User: How does a small helical binder grip a surface where greasy side chains lie among charged ones? My target is the chemotaxis protein CheE from Alphaproteobacteria.

Target sequence: MRRVYPKLRLHNTLRDPLGISVEQAVQRATSEMEAFSGEAFVVVDAAIAKLREMCAPGQGELDPSTVFDQAELVVDLAGLYTPPLCLAAQSLCNLAQKAMQSGSIDRGAVSVHVETLLLLRSMDGKESPTTRAIIDGLVAVVAKAR

Starting minibinder: MEEIKKLTFLDILFELFYKGNYSKEDIKEIKKDVYDVLMEEFGMSEETVIKFFKFFRARKKLEKIKN

Computed backbone of the complex, before any changes:
């Protein structure tokens, strides 16, 4: 692995006389990040649906590793766009991680997180005192989980 | 001529991260190098650089899922 190569390559590339300012590059980057959101949210919606399916009656034991993997998709793909949704998904990651360490997972706690993800997704991820209170409640649930 | 500028700043940065199969330890050092260049030499805010890393992680994750 070439540790020096990425920094040298980045420096040379950005100093290339392409005639674009740093401000222009950042503005175009922001536009590209916004255009990317559609693809990201297709995956986010699929991950939430999978989590909901896993919590459905008759599905058997929840696998904490699978819960973590799906929640992490939401964190990674929604994190740039919708902070409340990302925070709720991070709380679910933390819950799943505790469950992997303890060997058991609280299905009720997972289900509450999944319904919160669905709610926040329907609200288009807008921040409000209500969404902040909901997130604080999730964090408290995880703090009490075994 | 008009196609020379199709590659964007983000495409260049994403290619650097996407083509690398880096460990978590290597990622930390690469992030430090990128922070040094973008913030100190190009004057970008830390908030902006953090957004770039979130985007790179998201794009890399999406490409992995599709492949």
């Amino acid at each position: 692995m070439r540790r020096v190569y990425p920094k040298l390559r980045l420096h040379n590339t950005l100093r290339d006389p392409l005639g674009i300012s740093v401000e222009q590059a950042v503005q175009r980057a922001t536009s590209e990040m916004e255009a990317f959101s559609g693809e990201a949210f297709v995956v986010v919606d699929a991950a939430i649906a999978k989590l909901r399916e896993m919590c459905a009656p008759g599905q058997g034991e929840l696998d904490p590793s699978t819960v973590f993997d799906q929640a992490e998709l939401v964190v990674d793909l929604a994190g740039l766009y919708t902070p409340p949704l990302c925070l709720a998904a991070q709380s679910l990651c933390n819950l799943a991680q505790k469950a992997m360490q303890s060997g058991s997972i609280d299905r009720g706690a997972v289900s509450v997180h999944v319904e919160t993800l669905l709610l926040l997704r329907s609200m288009d991820g807008k921040e409000s005192p209500t969404t902040r209170a909901i997130i604080d409640g999730l964090v408290a649930v995880v703090a009490k989980a075994r | 001529m008009e196609e020379i500028k199709k590659l964007t700043f983000l495409d260049i940065l994403f290619e650097l991260f996407y083509k690398g199969n880096y460990s978590k330890e290597d990622i930390k050092e690469i992030k430090k190098d990128v922070y040094d260049v973008l913030m100190e030499e190009f004057g970008m805010s830390e908030e902006t650089v953090i957004k770039f890393f979130k985007f790179f992680r998201a794009r890399k994750k999406l490409e992995k899922i599709k492949n």

Reply: It has to cover nonpolar patches without stranding nearby charges. Here, target L10, L14, M33, F36 and L80 share the site with K7, E32 and D76. All structures and binding changes that follow are computed, with none measured.

User: Mutations are always on the binder, and each step is compared with the parent, the best design so far. The first is T8->S/F55->Y/L62->I. T8 hydrogen-bonds to target E32, F55 lies against M33, F36 and L80, and L62 meets F36 and E39.

Reply: This is predicted to strengthen binding and becomes the parent. S8 keeps the hydrogen bond, Y55 keeps the nonpolar contacts, and I62 also reaches target V43 and L77. That wider coverage may help, though no mutation is isolated.

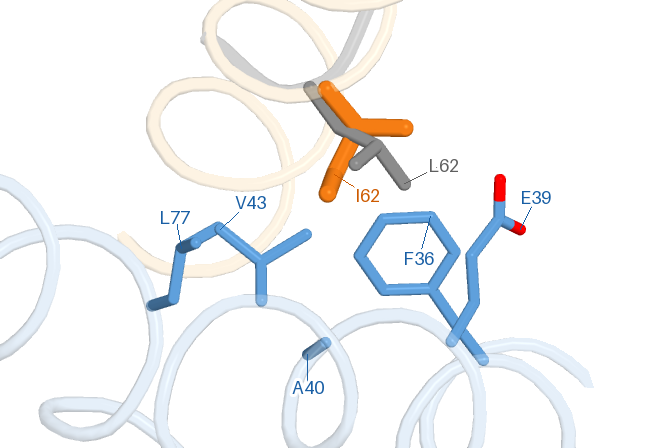
L62->I beside target F36, E39, V43 and L77, with the old side chain gray, the new one orange and target residues blue. In every panel, a dashed line is a polar contact in that particular model; the text goes by what most predictions agree on, which may be fewer bonds.

User: What about S8->R/V34->W/A58->H? S8 bonds to target E32, V34 touches L10, and A58 touches L77.

Reply: A large predicted loss, with no reliable bound arrangement. All three side chains grow, so crowding is plausible. The parent stays.

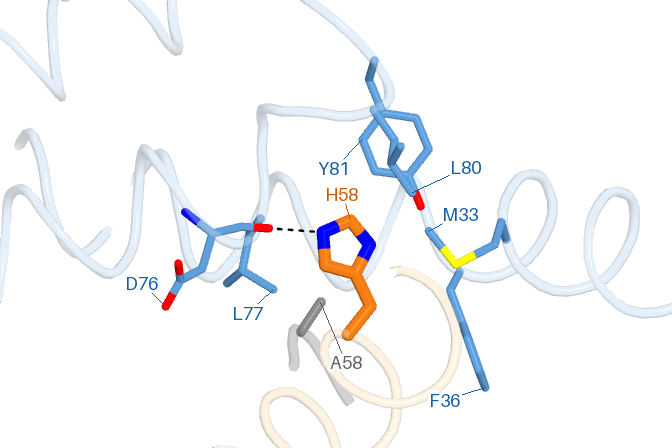
A58->H among target F36, D76, L77 and L80.

User: And Y55->S/R57->Q? Y55 covers target M33, F36 and L80, while R57 forms a salt bridge with D76.

Reply: The pair is predicted to weaken binding sharply and is dropped. The complex becomes uncertain, perhaps because an aromatic ring and a charge pair vanish together.

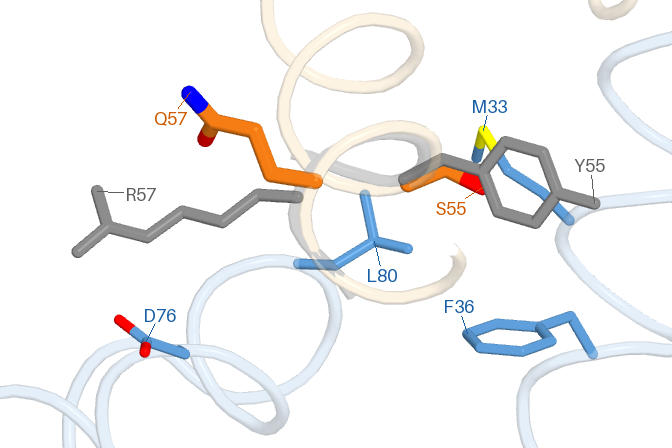
Y55->S/R57->Q near target M33, F36, D76 and L80.

User: Next is V37->L/I62->L. V37 contacts target K7, L10 and H11; I62 contacts F36, E39, V43 and L77.

Reply: It is predicted to be harmful and is not kept. L37 loses target K7, L62 loses L77, and binder D36 gives up its salt bridge with K7. Leucine is similarly greasy, so shape probably matters.

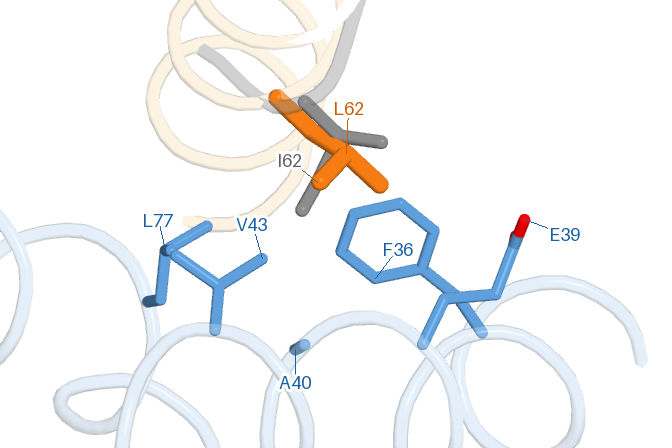
I62->L beside target F36, E39, V43 and L77.

User: How does V34->I/K54->I fare? V34 rests on target L10, and K54 on L80.

Reply: It is predicted to be harmless but brings no gain, so the parent stands. Both isoleucines keep the same partners, suggesting that a hydrocarbon surface suffices.

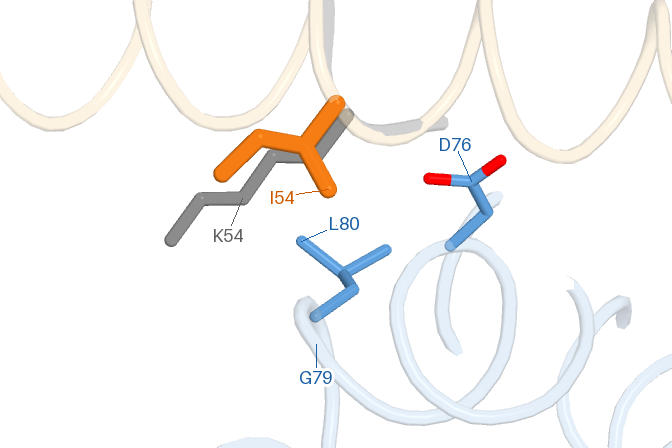
K54->I next to target L80.

User: Consider I30->L/I62->Y. I30 has no lasting target contact, and I62 touches target F36, E39, V43 and L77.

Reply: A predicted gain, and both carry forward. L30 reaches target Y5, while Y62 retains F36, E39 and V43 but loses L77. Binder K66 also loses its salt bridge with E39. The new contact or the broad ring may outweigh those costs.

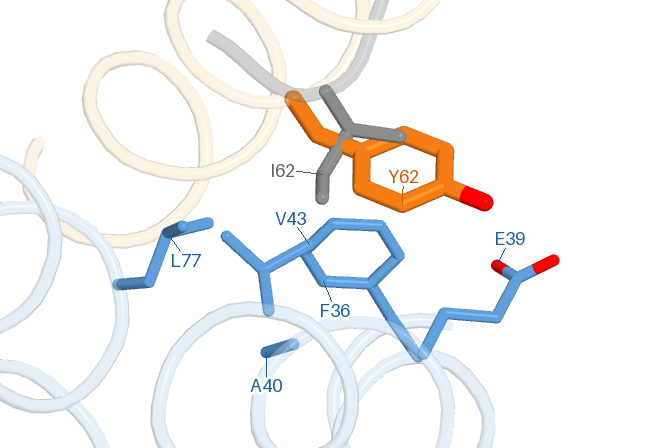
I62->Y beside target F36, E39, V43 and L77.

User: What of V37->W/A58->D? V37 sits against target K7, L10 and H11, and A58 against L77.

Reply: Predicted binding falls steeply, with no dependable placement, and both are discarded. Tryptophan may be too bulky, or aspartate may suffer beside a leucine and the acidic target D76.

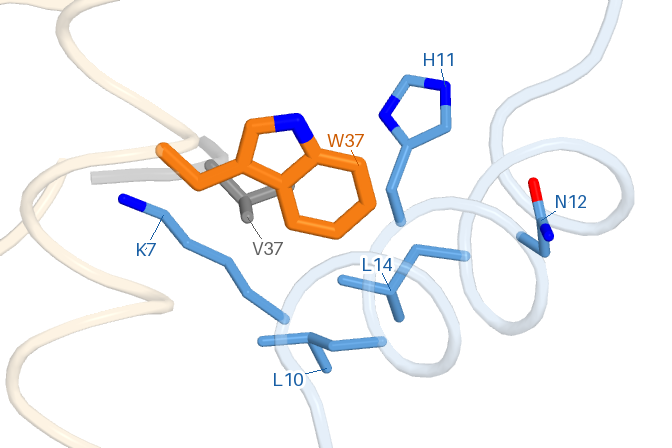
V37->W laid onto the parent's pose, near target K7, L10 and H11.

User: Then Y22->I/Y55->F? Y22 grazes target Y5, and Y55 contacts M33 and F36.

Reply: This is predicted to be very harmful, leaving the complex unresolved and the parent in place. F55 formed an interface in the starting design, so I suspect Y22->I, though the contacts cannot settle it.

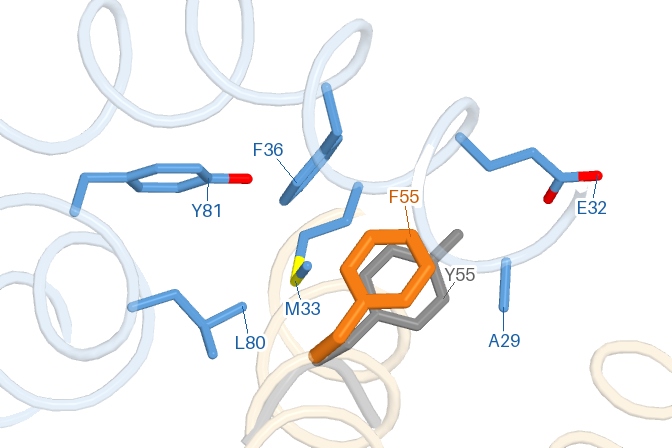
Y55->F near target M33, F36 and L80.

User: What does L16->E do alone? L16 leans on target Y5.

Reply: It is predicted to weaken binding greatly and is rejected. E16 trades that contact for a salt bridge with target R9. The charge pair apparently cannot repay the lost nonpolar packing and the cost of shedding water.

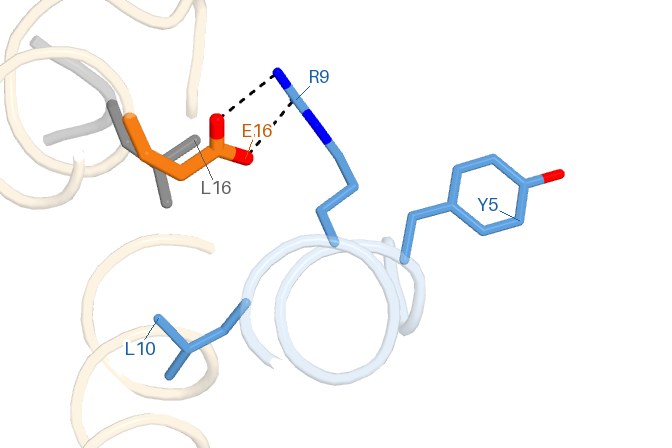
L16->E near target Y5, R9 and L10.

User: Now E3->R/K61->A. E3 has no stable partner. K61 forms salt bridges with target E72 and D76 and touches L73 and L77.

Reply: The pair is predicted to be helpful and becomes the parent. R3 still lacks a partner, and A61 touches target D76 and L77 without the bridges. Binder F9 shifts toward target L14, and binder L10 gains M33. The contacts don't clearly explain the gain, but those bridges look dispensable.

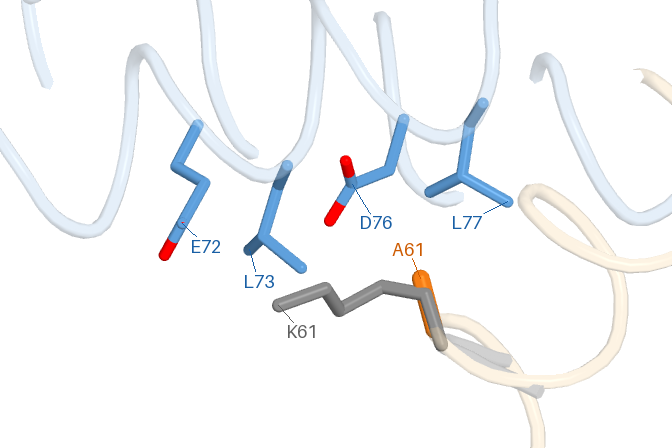
K61->A beside target E72, L73, D76 and L77.

User: And L16->E on this parent, where L16 still meets target Y5?

Reply: Again a large predicted loss, so leucine stays. The bridge to target R9 forms, while binder Y22 loses target V4. The repeat supports a nonpolar preference here.

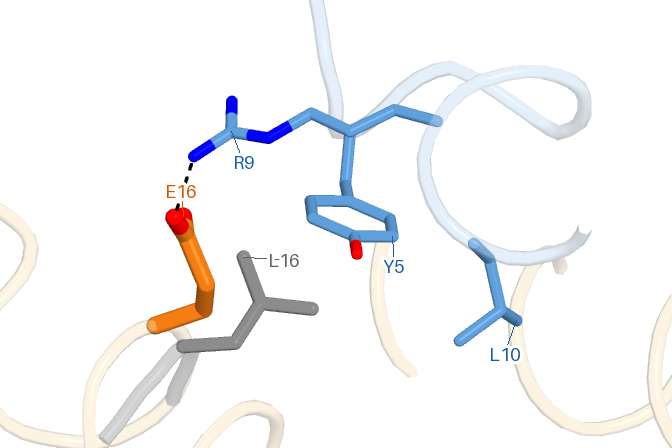
L16->E with target Y5, R9 and L10.

User: How about R59->W? R59 only brushes target F36.

Reply: It is predicted to be strongly harmful and is set aside. W59 hardly reaches F36 either, and binder S8 loses its hydrogen bond to target E32. The local contacts don't explain so large an effect.

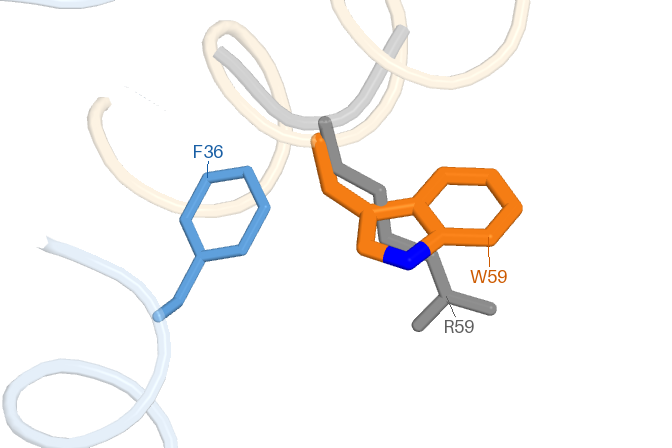
R59->W near target F36.

User: What happens with Y55->E? The ring lies on target M33, F36 and L80.

Reply: Binding is predicted to weaken severely, with no trustworthy complex, so tyrosine remains. This single mutation suggests that the greasy patch needs a ring's coverage and tolerates charge poorly.

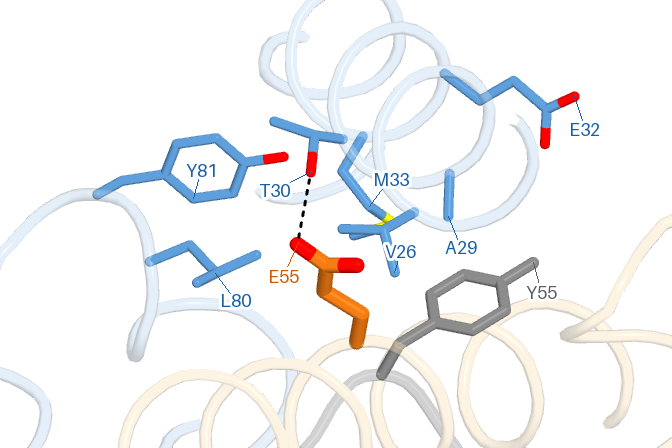
Y55->E near target E32, M33 and L80.

User: And K5->S? K5 is in the binder's opening loop, without a consistent target contact.

Reply: A predicted gain, giving a new parent. The S5 backbone hydrogen-bonds to that of target L14. Binder R3 now makes a backbone bond with target D16, and binder E2 pairs with target R15, although binder F9 loses contacts. Serine probably lets the loop settle against the target.

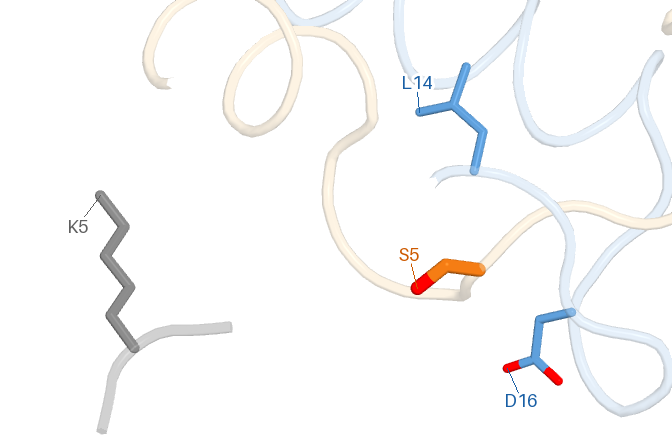
K5->S near target L14 and D16, with the old binder laid onto the new pose.

User: Take L30->K/K54->P. L30 touches target Y5, and K54 touches L80.

Reply: These are predicted to weaken binding and are dropped. K30 lets go of Y5, and binder Y22 and D26 lose target V4. P54 still meets L80, but proline may strain its helix.

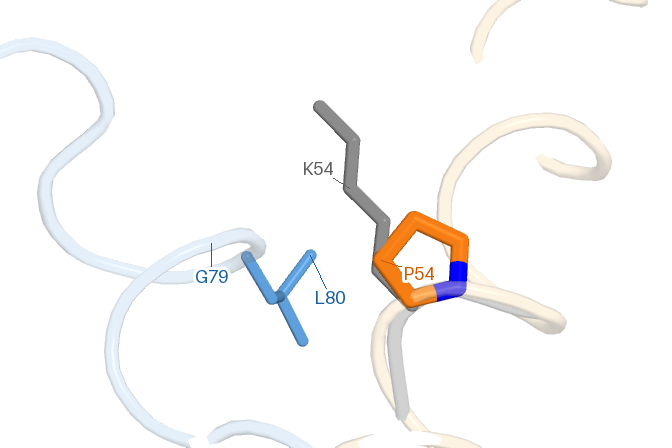
K54->P beside target G79 and L80.

User: What about R3->K/F42->L/Y62->I? R3 lies along target D16, P17, G19 and I20. F42 contacts H11, L14, R15 and V22, and Y62 contacts F36, E39 and V43.

Reply: A predicted loss, so the parent holds. K3 keeps the backbone bond to target D16 and I62 regains L77, but L42 retains only V22. Losing the ring at 42 is a plausible cause, though it is not tested alone.

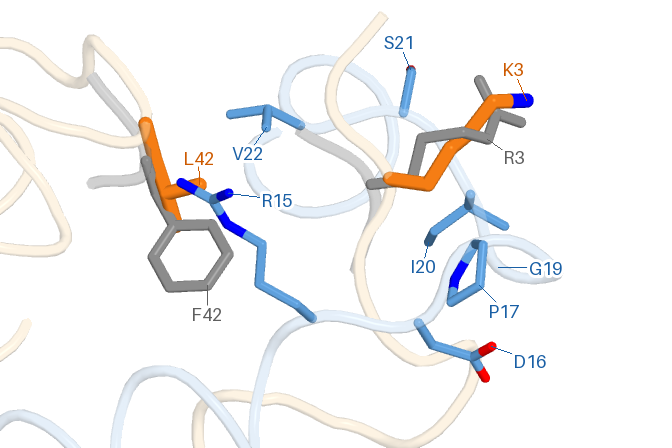
R3->K/F42->L near target R15, D16, P17, I20 and V22.

User: And R3->Y/L30->K? R3 also hydrogen-bonds to the backbone of target G19, and L30 meets Y5.

Reply: The combination is predicted to be harmful and is not adopted. Y3 keeps the backbone bond to target D16 but lacks the one to G19. K30 again leaves Y5, as does binder L16, hinting that lysine unsettles this nonpolar cluster.

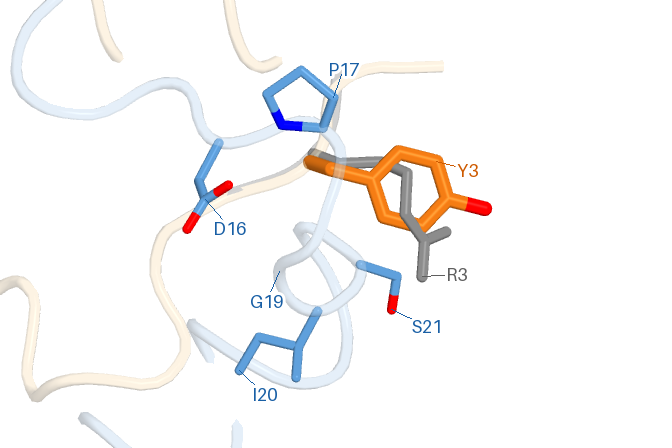
R3->Y beside target D16, P17, G19, I20 and S21.

User: How does S5->E/F42->Y do? S5 bonds to the backbone of target L14, and F42 touches H11, L14, R15 and V22.

Reply: It is predicted to weaken binding, so neither is kept. Y42 hydrogen-bonds to target H11 but leaves L14 and R15. E5 makes no lasting contact, and binder E2 and R3 lose their links to target R15 and D16. The loop's release probably contributes.

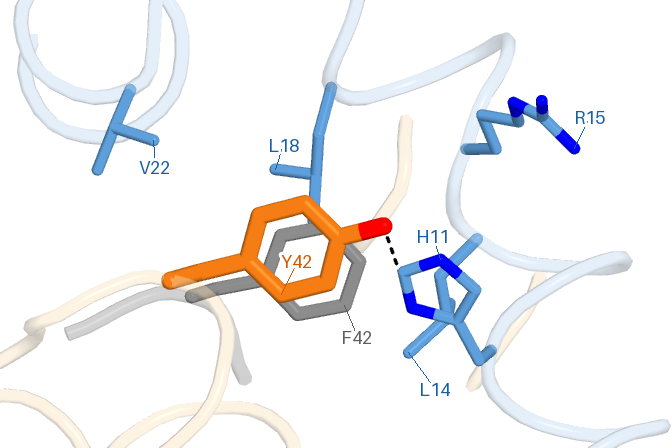
F42->Y among target H11, L14, R15, L18 and V22.

User: What of S5->A/L30->Q? S5 holds target L14, and L30 contacts Y5.

Reply: A large predicted loss, and the parent stays. The same loop links disappear, and Q30 merely skims target R3. Small size alone seems insufficient at position 5, though Q30 may share the blame.

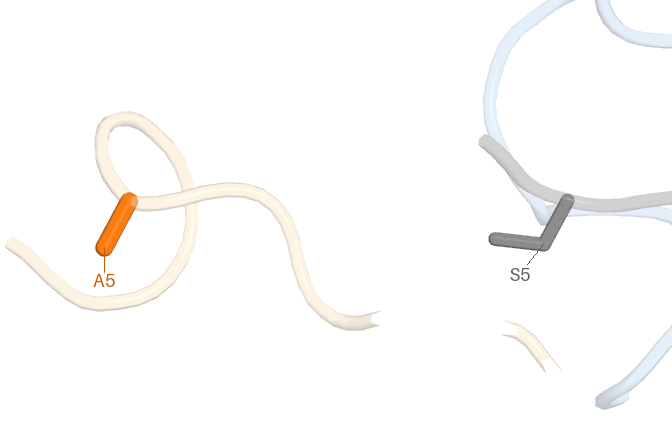
S5->A, with the old binder laid onto the new pose and no target residue close enough to draw.

User: Which design comes out best, and what does this target want?

Reply: The best carries E3->R/K5->S/T8->S/I30->L/F55->Y/K61->A/L62->Y and is predicted to bind far more strongly than the start.

Final sequence: MERISKLSFLDILFELFYKGNYSKEDIKELKKDVYDVLMEEFGMSEETVIKFFKYFRARKAYEKIKN

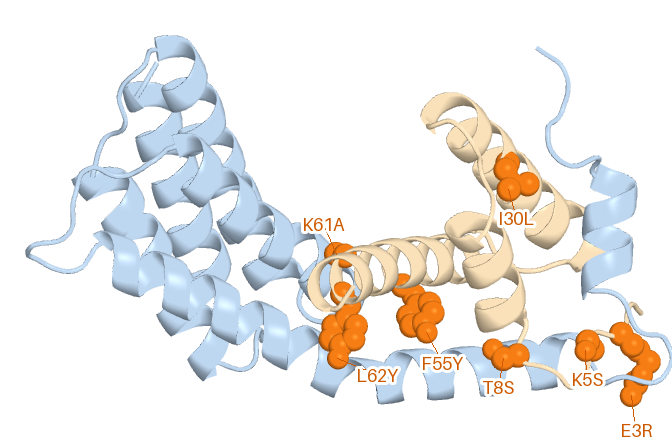
The whole final complex, with the target pale blue, the binder pale orange and side chains that differ from the start as orange spheres.

The predictions favor an aromatic residue at binder 55 over target M33, F36 and L80, and leucine at binder 16 against target Y5. With less certainty, since they change alongside other positions, they favor binder L30 at target Y5, compact V37 at target L10, F42 at target L14 and V22, and Y62 at target F36 and V43. They also favor serine at binder 5, with the opening loop bonded to the target backbone. Binder D36 and R57 retain salt bridges with target K7 and D76, while alanine suffices at 61.

They argue against glutamate at binder 16 or 55 and tryptophan at 59, and more tentatively against polar residues at 30, bulk at 37, and anything large or charged at 58. On this surface, a new salt bridge is not predicted to make up for lost nonpolar packing.